# Refining a minibinder against a Vibrio OGFr domain protein

The target is an opioid growth factor receptor (OGFr) conserved domain-containing protein from Vibrio.

Target sequence: MNVLCRFMLGHHLDHKQRNIEQIWSLDDFWLQHDREYIQWLFPIDTPSKFQPLVPLVCSSTRDYFLTCKVLQKAQRRSLHIMLNFYDMQIKNGAVVPKNKLSIHEQSWLNDDDHSHRCITRIIRSLTLLGQQDLGRQFQEGMLDTAIKYGKTREESLNYWRNAHLL

Starting binder sequence: MAIRRYLDGRFVEISEEEARRAVRRMSEAEAREAIRILFNVDLKGYSKAKLREILERAVRDGYLDQLPDEELRKLLRVLRRAR

This is the structural model for those sequences.
Amino acid sequence: MNVLCRFMLGHHLDHKQRNIEQIWSLDDFWLQHDREYIQWLFPIDTPSKFQPLVPLVCSSTRDYFLTCKVLQKAQRRSLHIMLNFYDMQIKNGAVVPKNKLSIHEQSWLNDDDHSHRCITRIIRSLTLLGQQDLGRQFQEGMLDTAIKYGKTREESLNYWRNAHLL
Amino acid sequence: MAIRRYLDGRFVEISEEEARRAVRRMSEAEAREAIRILFNVDLKGYSKAKLREILERAVRDGYLDQLPDEELRKLLRVLRRAR
């Protein structure tokens, strides 16, 4: 089983010697500033200029995710952690704000924010790894929220709209 | 302890107080280098004060000691220059 799959199962460390449970325990400060954990939680098939040590999704990675419920559940748990960080939740099969009165204060709804690339990556990773329905739910909810409550630049919204297109 | 590691044949210990003192004395360039070592990011647009806040949290939350040996060597050089 490859490195990404072993990491998702808690049997391999990231490039900072952390297992997935330690990453799931990061507080909001570190979810905002660490920026490297996202590549392990939501791997894609193209390299990052900023962290070349993170393994890429290959066909073997996809095959394991398609058939292994434990891998799927680990990534779903990672998604719930990111949703909570974005002040979002899943409710009745939809991604929606936890607090409609304060959601506009979230930095990911600003005109420009580092999270915009992270959101694109989350959609793309879920799609690559056979969790397309969950990826669509996330994509639709983040777009709907950004359009209703945010100032997010159109370029970022277009990246999110197209992130599922491999 | 901010760092408590066996590295290159010797035991390296740096207390949290020593590490915080080094962080407070860093130039902006040294702080950006430390951030690059710890997080592999360029926090463009962040003030020196904000970079210091992030580094002080890293000291408190055990981020220094979790580095691989190669990156820890780089960080130790930055900390020694700032002290």

All structures and outcomes here are computed rather than measured, so real binding may differ.

## V41D

Does the V41D mutant bind the target more tightly than the starting design does? Yes, it is predicted to bind more tightly.

In a binder loop, V41 rests against the target's R35. Aspartate keeps that contact and adds a salt bridge to the positively charged arginine, while the binder's L43 also settles against R35. The charge pairing probably helps, though the extra packing may contribute. This mutant becomes the parent sequence, on which the next replacement is made.

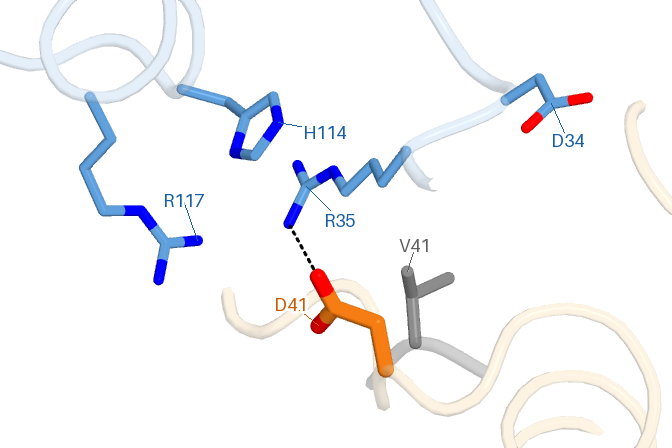
V41D near target residues D34, R35, H114 and R117, with the old side chain gray, the new one orange and the target's residues blue. Dashes in these pictures mark polar contacts in a single prediction; a bond that most other predictions lack is treated as absent in the text.

## R57Y

Does R57Y bind more tightly or more loosely than the parent sequence? More loosely, according to the prediction.

R57, in the binder's third helix, forms a salt bridge with the target's D27 and lies against its F29 and W30. Tyrosine retains only the W30 contact, and the binder sits differently on the target. An aromatic ring seems a poor substitute for a long side chain that offers both packing and a positive tip. R57 stays.

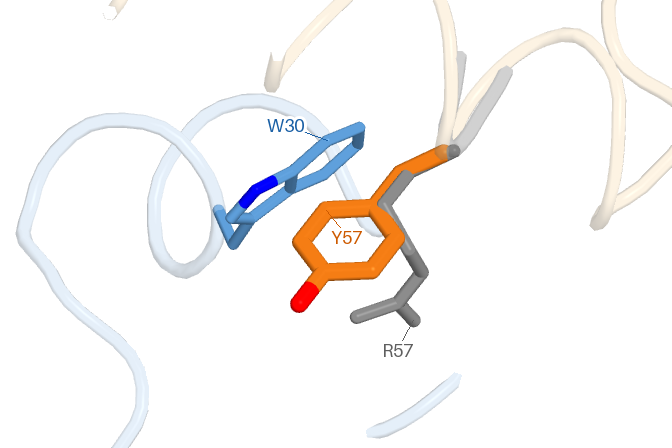
R57Y beside the target's W30, with the old binder laid onto the new pose.

## K44F

Does K44F lose or gain affinity relative to the parent sequence? Neither: its predicted affinity is about the same.

Neither lysine nor phenylalanine makes a lasting contact with the target from this binder loop position. Elsewhere, the binder's N40 stops packing against the target's F50, and the binder's Y63 loses a hydrogen bond to the target's R18, at no evident cost. The replacement is not kept.

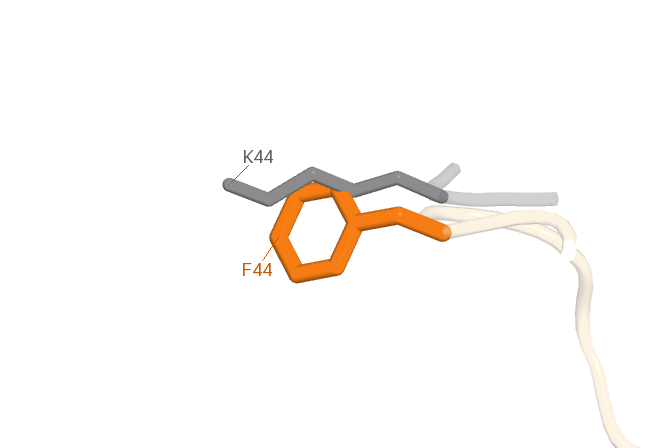
K44F, with no target residue close enough to be drawn.

## K50Y

Should K50Y be considered a gain-of-binding mutant? No, it is expected to lose binding.

K50, in the binder's third helix, only grazes the target's H33. Tyrosine presses against that histidine and hydrogen bonds to it, and the binder's Y63 gains contact with the target's D34. However, the binder's Y46 loses its own hydrogen bond to H33, and the binder's E53 comes away from the target's F29. The new contacts may be worth less than those they displace. K50 stays.

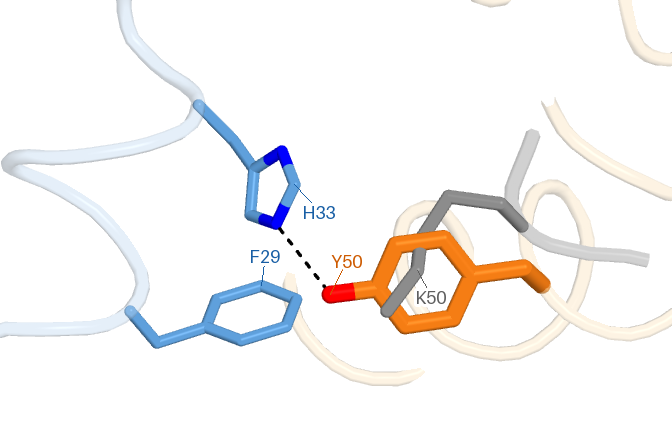
K50Y with target residues F29 and H33.

## D41E

How does D41E stack up against the parent sequence on binding? It is predicted to fall behind.

Glutamate carries the same charge as aspartate on a side chain one carbon longer. From the binder loop it keeps the packing and salt bridge with the target's R35 and also pairs with the target's R117. These contacts do not explain the loss, but they show that an added salt bridge is no guarantee of improvement. D41 stays.

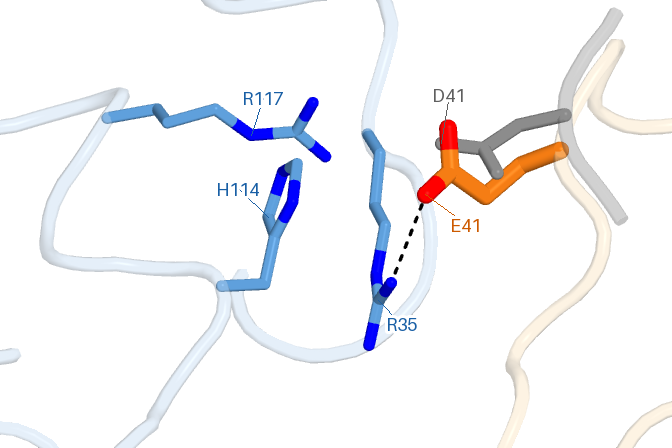
D41E with target residues R35, H114 and R117.

## L43I

With L43I, does the binder become less sticky toward the target? No, it is modelled as stickier.

Leucine and isoleucine both lean on the target's R35 from the binder loop, and the binder's Y63 gains packing against the target's D34. Isoleucine branches closer to the backbone and may seat the loop differently, although its own contacts reveal no clear cause. L43I joins V41D in the parent sequence.

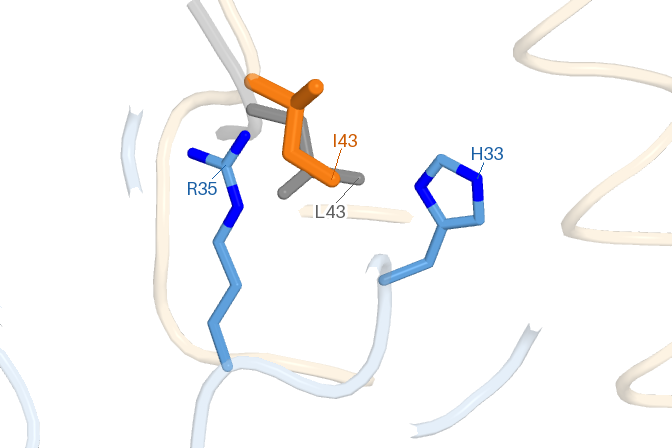
L43I with target residues H33 and R35.

## D41W

Does D41W bind more tightly than the parent sequence does? No, it is predicted to bind about as tightly.

In the current parent sequence, the binder's D41 forms salt bridges with the target's R35 and R117. Tryptophan gives these up, but lies against the target's H33 and R35 and hydrogen bonds to the H33 backbone. Binder residues N40, Y63 and Q66 lose their packing against target residues F50, D34 and R18, respectively. The broad ring apparently makes up for these losses, suggesting that charge is not the only way to use this position. D41 is retained.

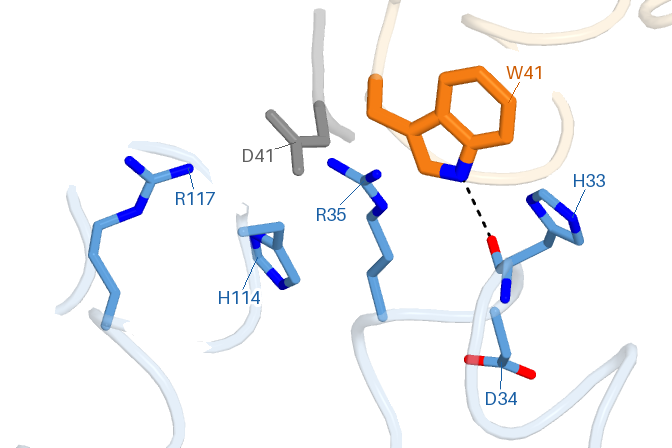
D41W with target residues H33, D34, R35, H114 and R117.

## R57E

Would you expect R57E to bind more tightly or more loosely than the parent sequence? The prediction is far more loosely.

The replacement reverses the charge of the binder helix residue that pairs with the target's D27 and covers its F29 and W30. The mutant cannot be placed reliably on the target, so its contacts are unknown. Repulsion from D27, where there was attraction, is a plausible cause. R57 stays.

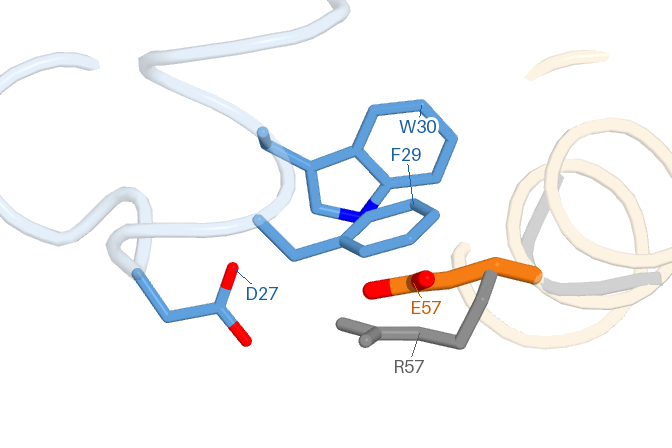
R57E laid onto the earlier design's pose, with target residues D27, F29 and W30.

## F39L

Does F39L gain or lose affinity against the parent sequence? The computed result is neither a gain nor a loss.

F39, in the binder's second helix, sits against the target's W30 and D34. Leucine touches the target's H33 instead, and the binder's I43 loses contact with the target's R35. A smaller hydrophobic side chain seems able to find comparable packing nearby. With nothing gained, F39 remains.

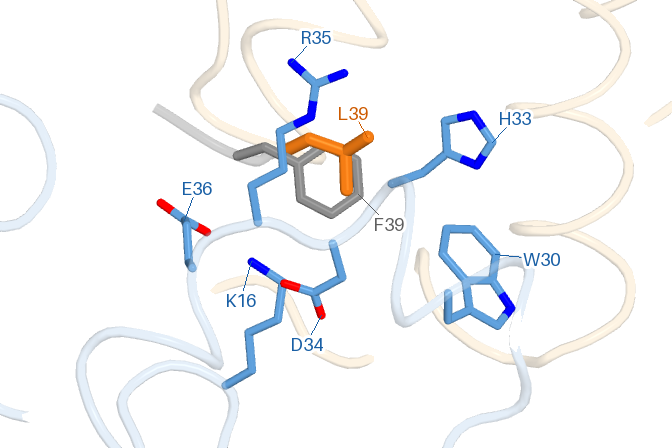
F39L with target residues including W30, H33, D34 and R35.

## N40H

Does N40H count as a gain-of-binding mutant? Yes, it is predicted to gain binding.

The binder's loop residue N40 touches the target's F50 and hydrogen bonds to its backbone. Histidine changes partners, hydrogen bonding to the target's E36 and Q51 and resting against Q51. Its ring can both donate and accept hydrogen bonds, which may suit this polar patch well enough to outweigh a lost contact between the binder's Q66 and the target's R18. N40H is carried forward.

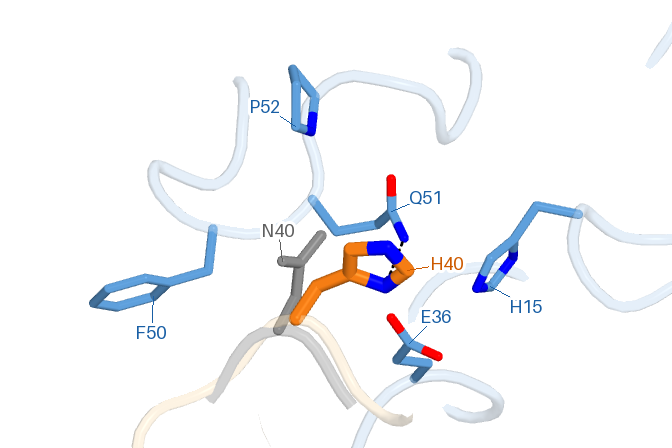
N40H with target residues H15, E36, F50, Q51 and P52.

## I43R

Where does I43R stand against the parent sequence on binding? Ahead of it, in the prediction.

Arginine preserves this binder loop position's packing against the target's R35 and adds a hydrogen bond to the backbone of the target's H33. It also brings a positive charge close to R35, which looks unfavorable on its own. The hydrogen bond probably outweighs that repulsion. I43R enters the parent sequence alongside N40H and V41D.

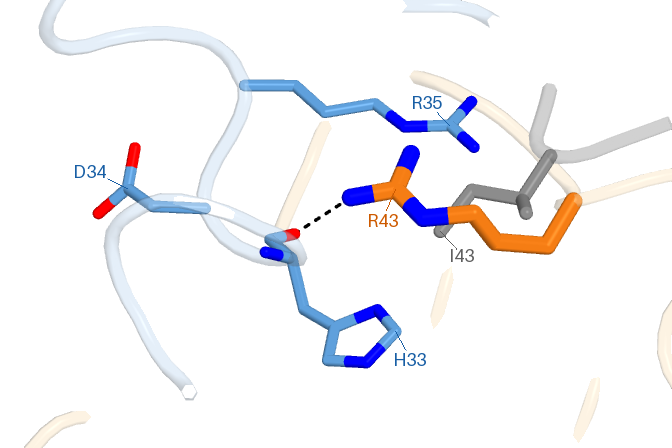
I43R with target residues H33, D34 and R35.

## I54N

Does I54N make the binder less sticky toward the target? Yes, it is expected to be less sticky.

I54, in the binder's third helix, nestles among the target's F29, W30 and H33. Asparagine still touches F29 and W30 and even hydrogen bonds to W30, but the H33 contact disappears and the binder shifts its placement. This cluster of rings appears to prefer a hydrophobic partner to a polar amide. I54 stays.

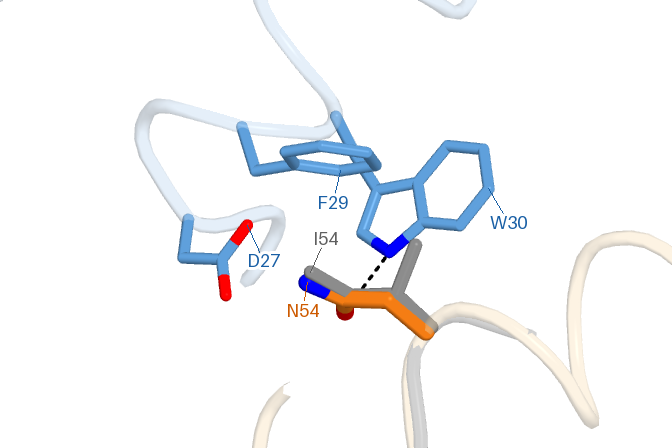
I54N with target residues D27, F29 and W30, the old binder laid onto the new pose.

## R57M

Does R57M hold the target more tightly than the parent sequence does? No, its predicted hold is far weaker.

Methionine is long and flexible like arginine, but uncharged. From the binder's third helix it touches the target's W30, loses the D27 salt bridge and the F29 contact, and the binder docks differently. Together with tyrosine and glutamate, it suggests that this position needs arginine's combination of reach and positive charge. R57 is kept.

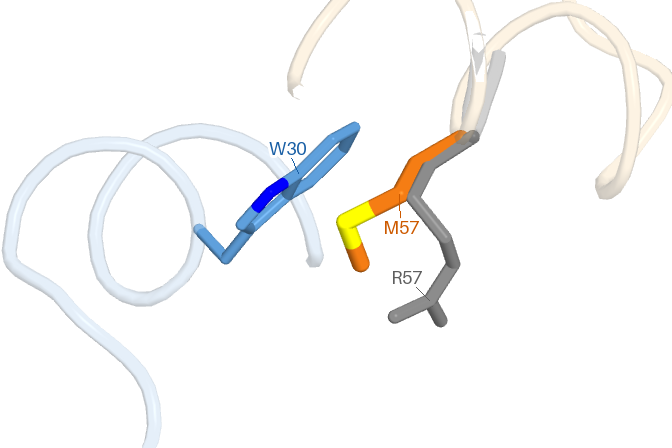
R57M beside the target's W30, with the old binder laid onto the new pose.

## E71S

Is binding tighter or looser with E71S than with the parent sequence? Neither; the mutant is predicted to bind about as well.

Position 71 lies in the binder's fourth helix, where neither glutamate nor serine engages the target consistently. The binder's H40 loses packing against the target's E36, with little apparent effect. The negative charge at position 71 seems dispensable, but serine offers no advantage and is not adopted.

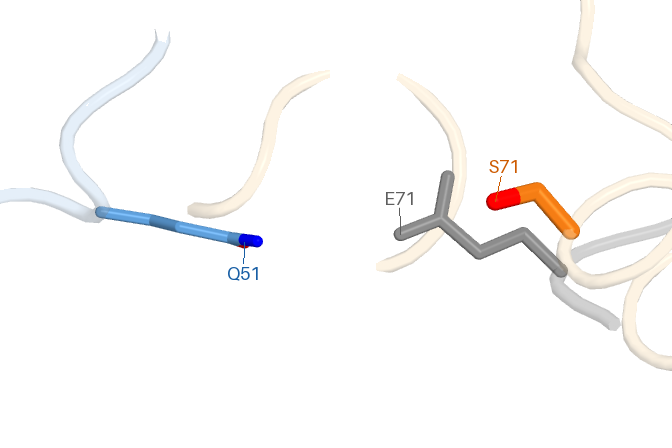
E71S with the target's Q51.

## D61G

Does D61G lose or gain affinity relative to the parent sequence? It loses a great deal of predicted affinity.

D61, in the binder's third helix, hydrogen bonds to the target's W30. With glycine, no dependable arrangement of the complex emerges. Glycine removes the side chain and also tends to destabilize helices, so the loss may reflect the missing bond, a loosened helix or both. D61 stays.

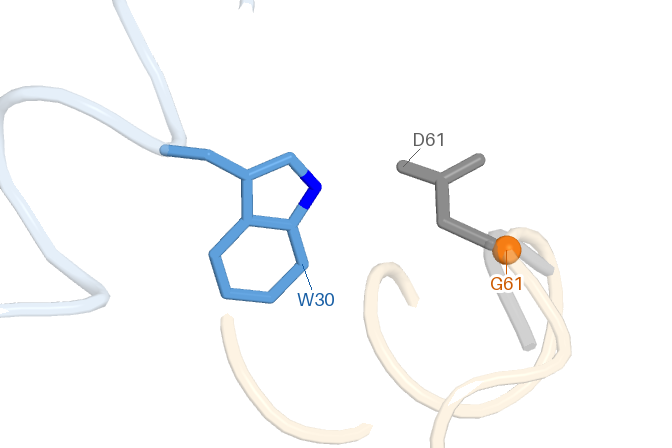
D61G laid onto the earlier design's pose, with the target's W30.

## F39E

Should F39E be regarded as a gain-of-binding mutant? No, its modelled binding falls sharply.

In the binder's second helix, glutamate gives up phenylalanine's contact with the target's W30. It forms a salt bridge with the target's K16 and a hydrogen bond to its R35 backbone, and still touches its D34, but now places a negative charge beside both D34 and E36. The binder's I54 and Y63 also lose packing against the target's F29 and K16, respectively. Since leucine is tolerated without touching W30, putting an acid in place of a hydrophobic group near other acids is the likelier problem. F39 stays.

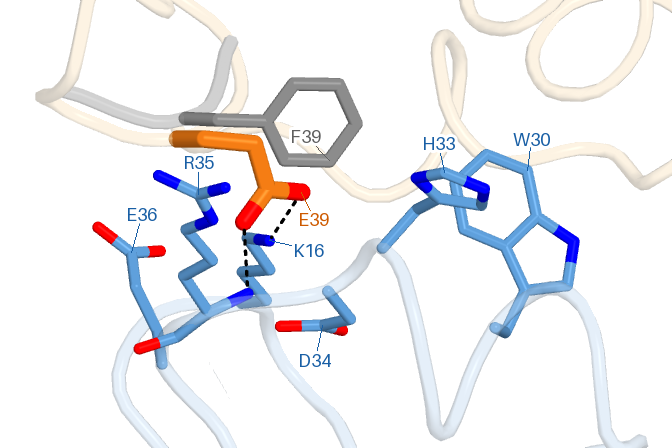
F39E with target residues including K16, W30, D34, R35 and E36.

## E71R

How does E71R compare with the parent sequence on binding? It is predicted to land far behind.

E71 has no stable target contact, but arginine extends from the binder's fourth helix to the vicinity of the target's positively charged K16. The binder's H40 also loses its hydrogen bond to the target's E36 and picks up contact with the target's F50. Because serine is tolerated, the harm probably comes from introducing arginine, through repulsion or disturbance of H40, rather than from removing glutamate. E71 stays.

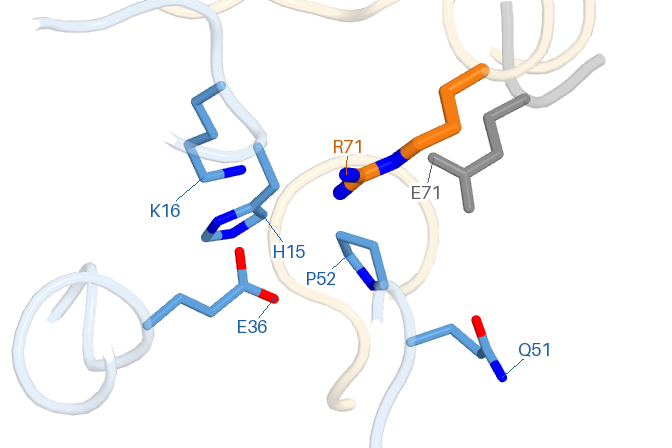
E71R with target residues H15, K16, E36, Q51 and P52.

## N40H/V41D/L43R

The best design overall carries N40H/V41D/L43R, with position 43 reached by way of isoleucine. It is predicted to bind far better than the starting design, and its interface is modelled with confidence.

Final binder sequence: MAIRRYLDGRFVEISEEEARRAVRRMSEAEAREAIRILFHDDRKGYSKAKLREILERAVRDGYLDQLPDEELRKLLRVLRRAR

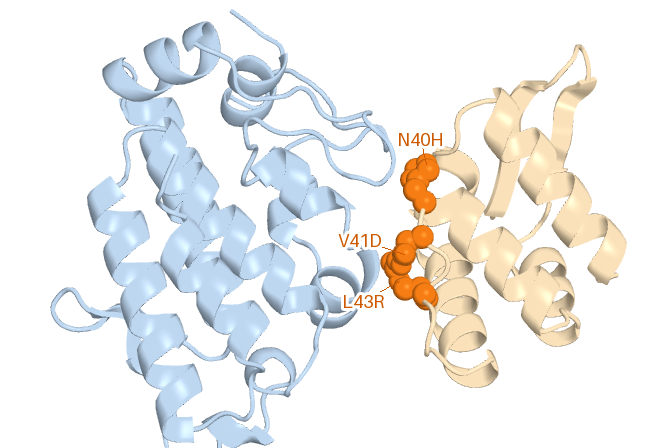
The whole final complex, with the target pale blue, the binder pale orange and the side chains that differ from the start as orange spheres.

What does this target want from a binder? The predictions favor a core built around the target's F29, W30 and H33. On the binder, that means hydrophobic I54, A58 against W30, D61 hydrogen bonding to W30, and R57 covering F29 and W30 while pairing with the target's D27. Binder position 39 suits a hydrophobic side chain, either phenylalanine or leucine. The binder's Y46, Y63 and L38 backbone add hydrogen bonds around this core, though no replacement tests them.

The predicted gains all come from one binder loop. It does best with histidine at 40 for the target's E36 and Q51, aspartate at 41 for the target's R35, and arginine at 43 for the target's H33 backbone. At position 41, tryptophan does about as well as aspartate, whereas valine and glutamate do worse.

The predictions disfavor an acid at binder position 39, tyrosine at 50, a polar amide at 54, loss of arginine at 57, glycine at 61 and arginine at 71. They favor preserving the helical core and tuning the polar contacts of the neighboring loop.